# Reshaping a minibinder against an IclR family regulator

A tryptophan on a strand marks this site, among hydrophobic side chains and several glutamates. The target is an IclR family transcriptional regulator from Micrococcaceae, possibly a single domain of it, and the binder is a 79-residue minibinder that meets it with two helices. All structures and binding effects here are computed predictions, not measurements.

Target sequence: RLIGAPGLAVLARGVQQDLQSASLPELTALANELQMSAFVAVWGQEECITLVTVEPSRGHAVTQRPGTRHPLDRGAPGLAVQAGMDPDELTELMGGVRPRAEVEQTRQRGFAVSSNEVLDGVSSVAVPLRVPGHLPAALAVVYATRQLDVEALSQRLAHSAGLIAARLGQRSAPSDQ

Starting binder, the first lead: MSRQERRLRLQLRFIIQFFLYMMSYFEQQQERLERSEDEDDSEELIEEILEQMESLLEVFLRMVERFMKDAEEAAEESQ

A model of the two together, with the target as the first chain:
Amino acid sequence: RLIGAPGLAVLARGVQQDLQSASLPELTALANELQMSAFVAVWGQEECITLVTVEPSRGHAVTQRPGTRHPLDRGAPGLAVQAGMDPDELTELMGGVRPRAEVEQTRQRGFAVSSNEVLDGVSSVAVPLRVPGHLPAALAVVYATRQLDVEALSQRLAHSAGLIAARLGQRSAPSDQ
Amino acid sequence: MSRQERRLRLQLRFIIQFFLYMMSYFEQQQERLERSEDEDDSEELIEEILEQMESLLEVFLRMVERFMKDAEEAAEESQ
Repeated sequence: RLIGAPGLAVLARGVQQDLQSASLPELTALANELQMSAFVAVWGQEECITLVTVEPSRGHAVTQRPGTRHPLDRGAPGLAVQAGMDPDELTELMGGVRPRAEVEQTRQRGFAVSSNEVLDGVSSVAVPLRVPGHLPAALAVVYATRQLDVEALSQRLAHSAGLIAARLGQRSAPSDQ
Repeated sequence: MSRQERRLRLQLRFIIQFFLYMMSYFEQQQERLERSEDEDDSEELIEEILEQMESLLEVFLRMVERFMKDAEEAAEESQ
């Protein structure tokens, strides 16, 4: 049985429950509406890594599993993670190297899109997931490359990201306590 | 506070938060295994969980390795 120390277990349970409880309903809605795998990825140094994912009910979607690693410096999820970070902190973590121009573009427009950049035949759209007190993250979908309305998709993702962030923020403000 | 110290403190904060995510993931997977009633489903589920845990652990260890390298470099520059 995997059980951490009592104090660590309580803290870990709070963090995981917030992220999963806040994100899973929205990921489920996205996956079913779009028939794409939908996921949350977080900062992992040179990579970002998927922590919560929902695959659509049909078996044709691009597979995305928890533990899947994505390059931080390219591809939509990594660009969105970087775009949600404080620019000075991002530069510091990168050893003083300025992030690629695509990161600033992502920050300005609110989404990143990539096609065939990480895997041939695979595209992704991602938005920053900005939650104080949590690792820098992104909300993303991945799909077999095809022509679609990326701007409409990004707006749908941004709506869900806002709901996830709001739920995570509510957990830090208990009443009646 | 120096630039190097700010980077090290930020790295450590991210390492701690990633560790907490990883521990929460392990607890969740233990609950999945407890709900599994089929021996064949349990074996396949265990293999899946181990693969995912290894991937998370590899990322965590790289974060720690980068932190230790940066800390060592900071100590060398102070000499």

## R13Y, F14W and E34Y

Q: On binder helix 1, R13 forms a salt bridge with target E89, F14 rests against target W43, M85, L93, L135 and P136, and E34 has no stable contact. Is binding better after R13Y, F14W and E34Y?

A: No, it is predicted to be worse. The salt bridge disappears, W14 loses target M85, and binder Q17 loses its hydrogen bonds to the target backbone. Lost charge or added bulk could be responsible. The starting design remains the current lead.

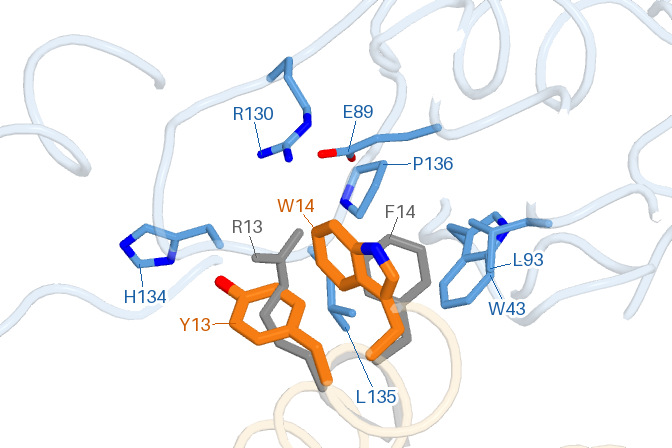
F14W and R13Y near target W43, E89 and L93, with old side chains gray, new ones orange and target residues blue. These views use one predicted model apiece and draw its polar contacts as dashes; the text follows the consensus of the predictions, so the two can differ.

## R7E, F14I and F18W

Q: Along helix 1, R7 touches target E92 and L93, F14 covers the patch around target W43, and F18 meets target V42, I49 and L135. If the binder carried R7E, F14I and F18W, would binding get stronger?

A: No, predicted binding weakens greatly, and the mutant is dropped. It cannot be placed reliably, so contacts offer no explanation. Repulsion from target E92 and poorer hydrophobic fit are both plausible.

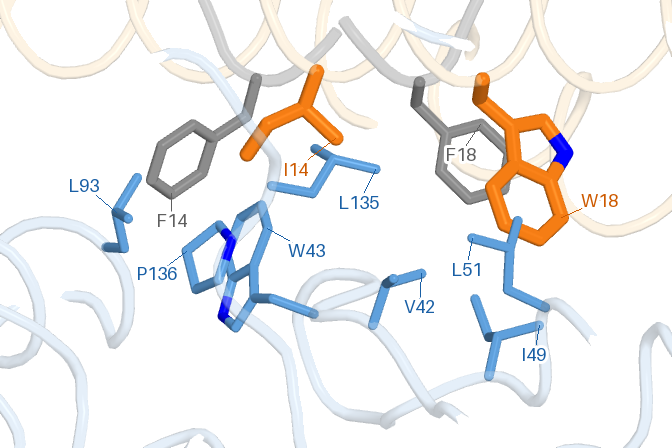
F14I and F18W beside target W43, I49 and L135.

## F18W

Q: Say F18W alone enlarges the binder ring that touches target V42, I49 and L135. Gain, loss or no real change?

A: A predicted loss, so F18 stays. W18 keeps those partners, but binder Q17 loses target H134, and binder Y21 loses target V15 and V42. The larger ring may displace its neighbours.

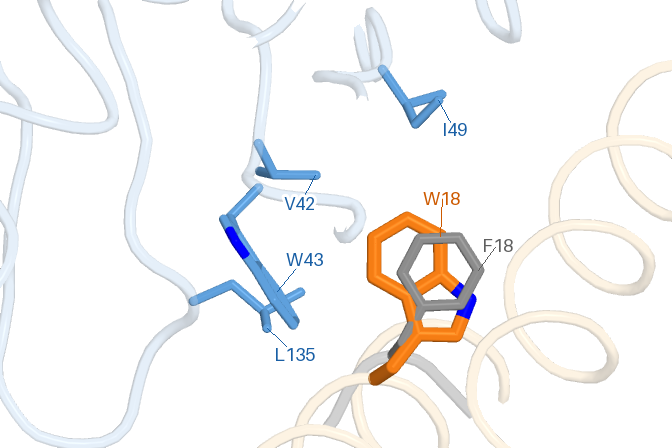
F18W among target V42, W43, I49 and L135.

## Y21V

Q: Binder Y21, on helix 1, contacts target V15, V42, L51 and L135 and hydrogen-bonds to target H134. What is the likely effect of Y21V?

A: A gain in predicted binding, and this mutant becomes the current lead. V21 retains only target L51 and L135, and some nearby contacts go too. However, binder S24 gains a hydrogen bond to target D18, and binder Y25 reaches target L51. A smaller side chain may let the helix settle more comfortably.

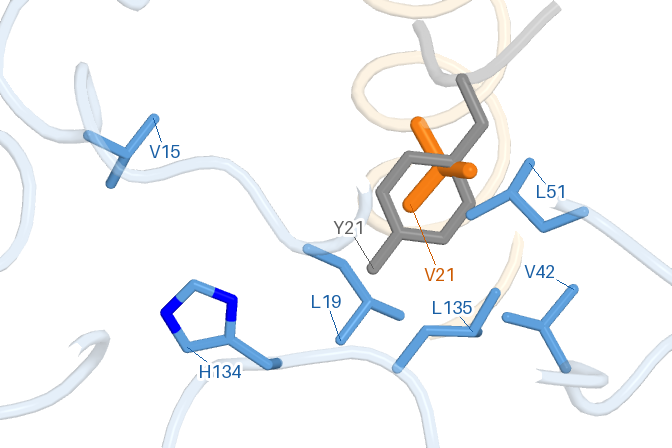
Y21V near target V15, L51, H134 and L135.

## S24E

Q: Binder S24, on helix 1, now hydrogen-bonds to target D18. Does S24E improve complementarity?

A: No, modelled binding is about the same, and S24 stays. E24 still touches target D18 but replaces the hydrogen bond with neighbouring negative charges. The contacts do not explain why this costs so little.

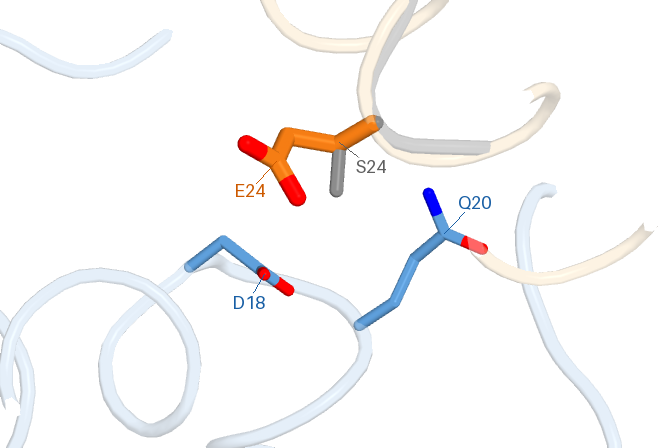
S24E beside target D18 and Q20.

## F14G, F18L and M63L

Q: In the current lead, F14 contacts target W43, M85, L93 and P136, F18 touches target L135, and M63 on helix 2 meets target W43 and Q45. Would F14G, F18L and M63L make the binder better?

A: Probably not. The prediction is far worse, with no dependable bound arrangement, and the mutant is dropped. Glycine removes a side chain and tends to destabilize helices, making it a suspect, but the other substitutions may contribute.

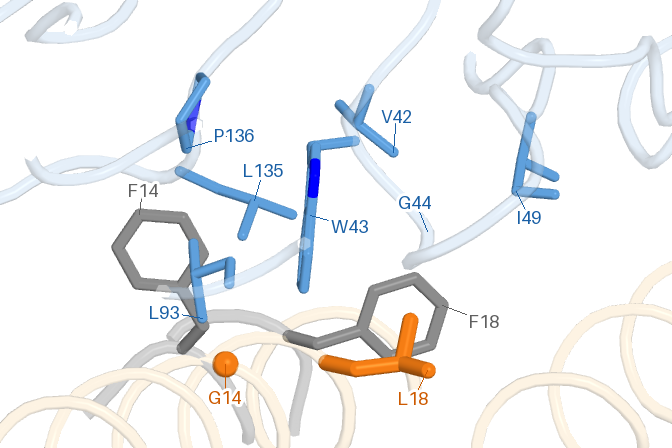
F14G and F18L near target W43, I49 and L135, with the mutant laid onto the earlier design's pose.

## F14L and Y25F

Q: Binder F14 sits against target W43, M85, L93 and P136, while Y25, farther along helix 1, touches target L51. Is binding better after F14L and Y25F, or not?

A: Better, the prediction says, and both enter the current lead. L14 keeps all those partners except target M85. F25 touches target L51 and P66, while binder Q28 loses a hydrogen bond to target S21. Leucine may fit its patch more easily, or removing the hydroxyl may suit the nonpolar surroundings of F25. Neither is tested alone.

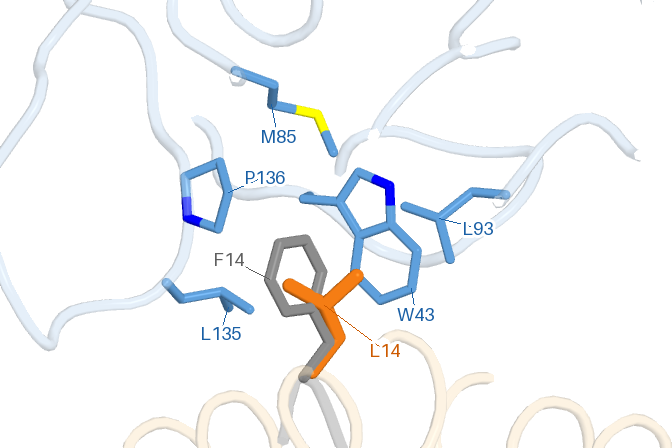
F14L among target W43, M85, L93 and P136.

## R7Q and L20N

Q: On helix 1, R7 touches target E92 and hydrogen-bonds to the backbone of target L93, while L20 has no lasting contact. With R7Q and L20N, would binding strengthen?

A: No, it is expected to stay about the same, and neither is kept. Q7 hydrogen-bonds to the backbone of target E92, perhaps an even trade, and N20 finds no steady partner.

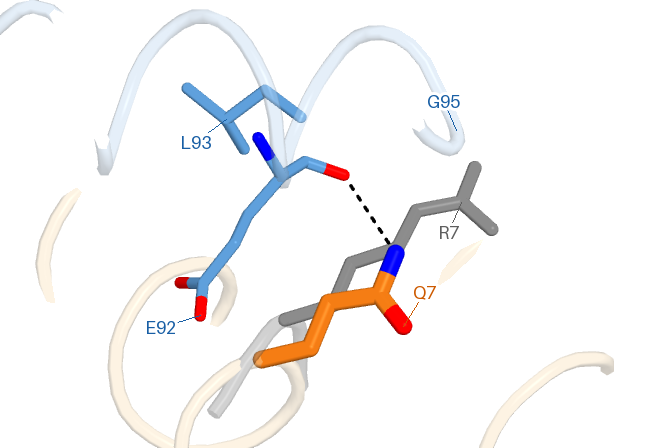
R7Q near target E92, L93 and G95.

## R62K

Q: Binder R62, on helix 2, forms a salt bridge with target E47 close to the positive target R69. Say it becomes lysine, R62K. Gain, loss or no real change?

A: No real change is predicted, so R62 stays. K62 keeps both the salt bridge and the like-charged neighbour, suggesting that either positive side chain serves.

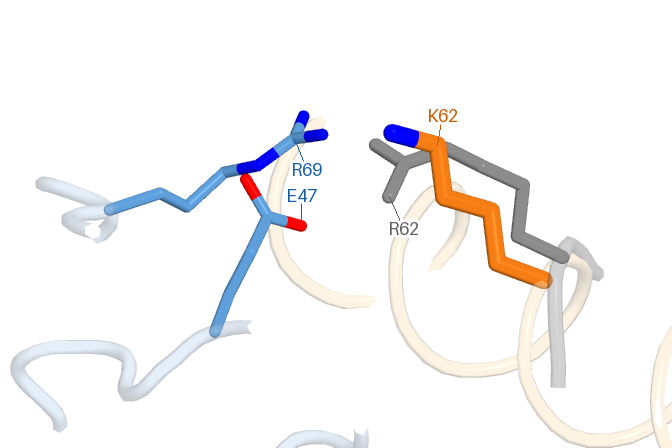
R62K with target E47 and R69.

## Q17L

Q: Binder Q17, on helix 1, lies against target loop residues H134 and L135. What is Q17L likely to do?

A: It lowers predicted binding and is not kept. The binder shifts, L17 meets target V15 and L51 instead, and the salt bridge from binder R13 to target E89 breaks. Polar glutamine may help hold the helix in register along the loop.

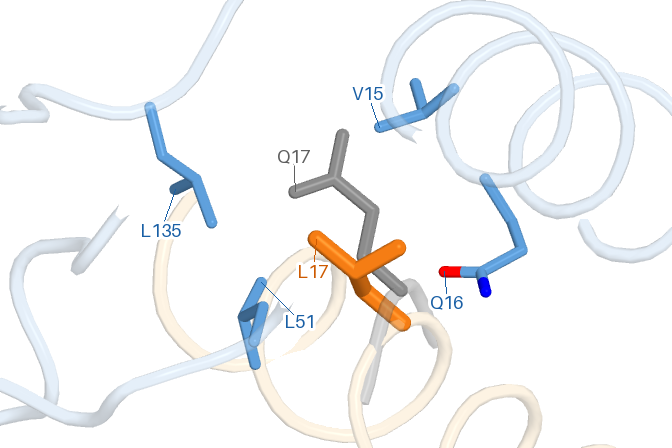
Q17L near target V15, L51 and L135, with the old binder laid onto the new pose.

## R7Q, F18D and E58N

Q: Binder R7 contacts target E92 and L93, F18 touches target I49 and L135, and E58 on helix 2 forms a salt bridge with target R69. Do R7Q, F18D and E58N improve the fit?

A: No, computed binding worsens sharply, and the current lead stands. Q7 and N58 only graze target E92 and R69, respectively, and D18 keeps just target L135. Since R7Q is tolerated alongside L20N, the likelier causes are a charge on a hydrophobic patch and the lost salt bridge.

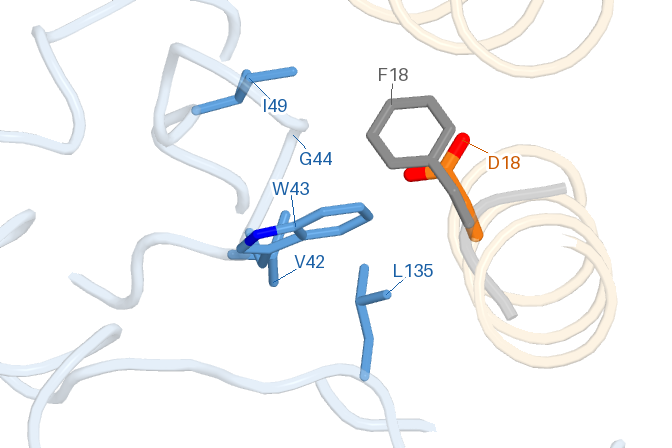
F18D among target V42, I49 and L135.

## S24N

Q: In this model of the current lead, S24 only brushes target Q16, Q17 and Q20. Would S24N make the binder better?

A: Probably not. Predicted binding looks unchanged, and serine stays. N24 rests against target D18, a contact that apparently adds little.

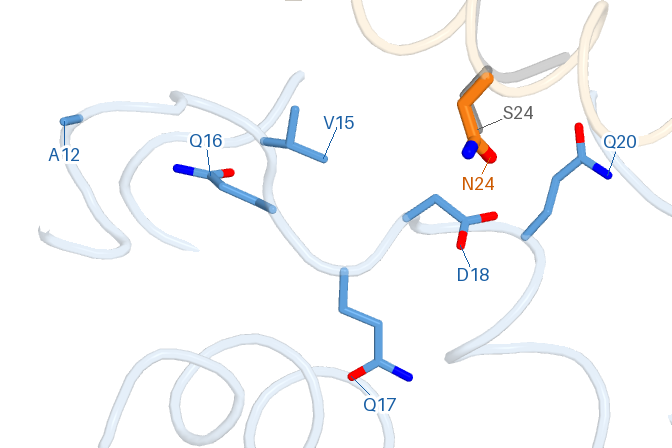
S24N near target Q16, Q17, D18 and Q20.

## M53N, E54Q and L56F

Q: On binder helix 2, M53 and E54 have no regular target partners, while L56 touches target I49. Is binding better after M53N, E54Q and L56F?

A: Yes, it is predicted to be better, and all three join the current lead. F56 spans target I49, L51 and G67, although binder V59 loses target I49. N53 and Q54 remain without steady contacts. The ring's wider coverage of the strands is a plausible cause, but no mutant isolates it.

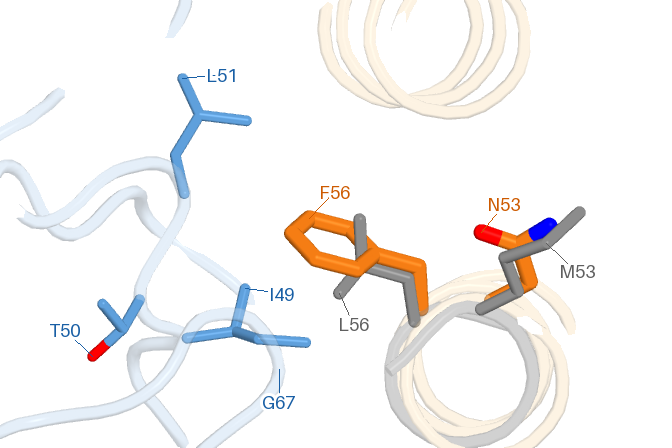
L56F and M53N with target I49, L51 and G67.

## R3P, L10I and E58D

Q: Binder R3 and E58 form salt bridges with target E92 and R69, respectively, and L10 on helix 1 touches target E89 and L93. If the binder carried R3P, L10I and E58D, would it bind more strongly?

A: No, modelled binding stays about level, and none is kept. Both bridges fade to glancing contacts, while I10 adds target E92. The bridges may matter little, or the new packing may offset their loss.

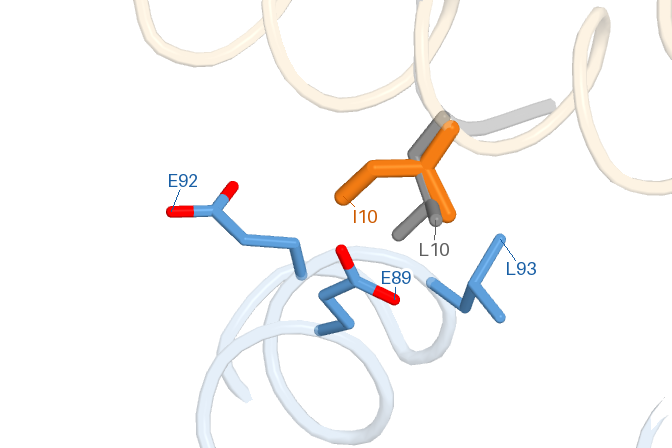
L10I beside target E89, E92 and L93.

## R3P and S24N

Q: Binder R3, at the start of helix 1, pairs with target E92, and S24 hydrogen-bonds to target D18. Say R3P and S24N come together. Gain, loss or no real change?

A: No real change in the prediction, so the current lead holds. P3 hardly reaches target E92, N24 touches target D18 without the hydrogen bond, and binder Q28 loses its bond to target Q20. Binder R6 and L10 now meet target E92, possibly compensating.

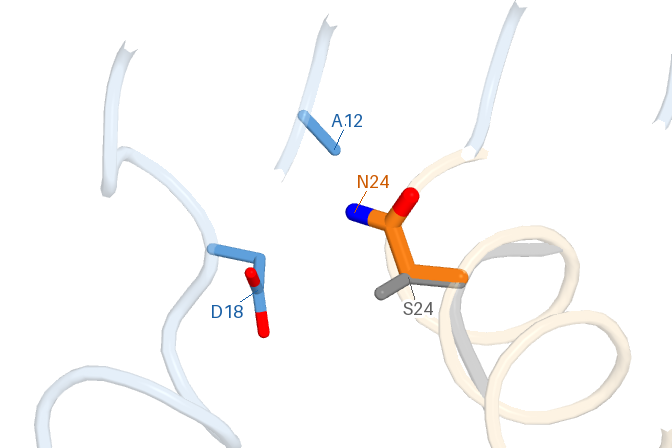
S24N with target A12 and D18.

## S24N alone

Q: With F56 in the current lead and binder S24 hydrogen-bonded to target D18, what is the likely effect of S24N alone?

A: Likely no real change in computed binding, and it is not kept. N24 preserves the hydrogen bond, while binder Q28 again loses its bond to target Q20. The position seems to accept several polar side chains.

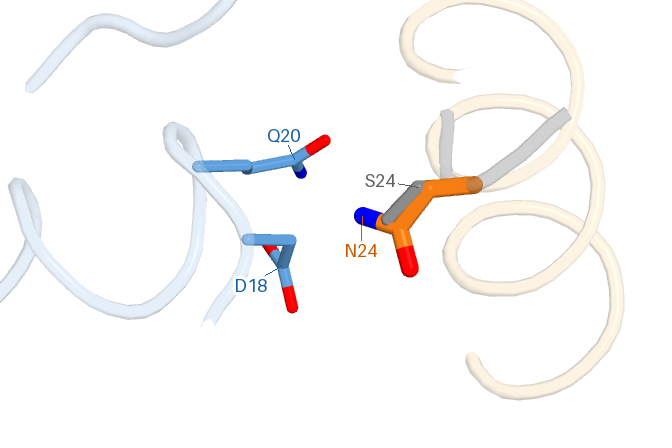
S24N beside target D18 and Q20.

## What this target wants from a binder

The best design carries F14L, Y21V, Y25F, M53N, E54Q and L56F. Its predicted binding is far better than that of the starting design, and its interface is modelled with confidence.

Final sequence: MSRQERRLRLQLRLIIQFFLVMMSFFEQQQERLERSEDEDDSEELIEEILEQNQSFLEVFLRMVERFMKDAEEAAEESQ

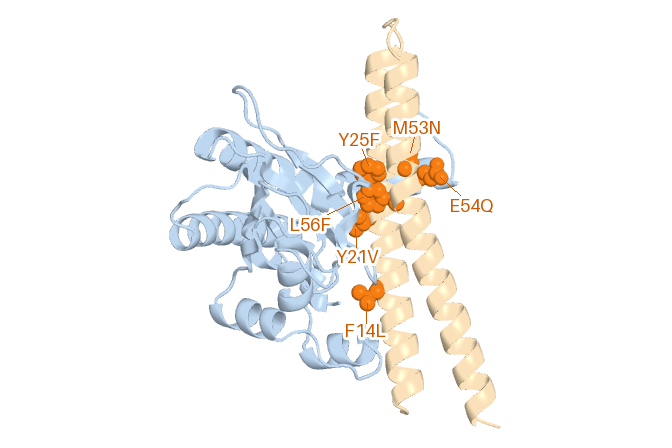
The whole final complex, with the target pale blue, the binder pale orange and side chains that differ from the start as orange spheres.

The predictions favor hydrophobic side chains sized to each patch. On the binder, that means leucine at 14 against target W43, L93 and P136, phenylalanine at 18 against target I49 and L135, and a small valine at 21 against target L51 and L135. Phenylalanines at 25 and 56 extend the coverage around target L51. Of the retained substitutions, only Y21V is shown to help by itself.

They also favor glutamine at binder position 17, beside the target's G133 to L135 loop. Around this core, binder R3, R13, E58 and R66 pair with target E92, E89, R69 and E46, respectively, though the R3 and E58 bridges appear dispensable. Binder positions 7, 24 and 62 tolerate some polar alternatives.

The predictions argue against tryptophan at binder position 18 and leucine at 17. With less certainty, because the substitutions come in groups, they also argue against aspartate at 18, glycine or tryptophan at 14, glutamate at 7, and giving up the R13 salt bridge.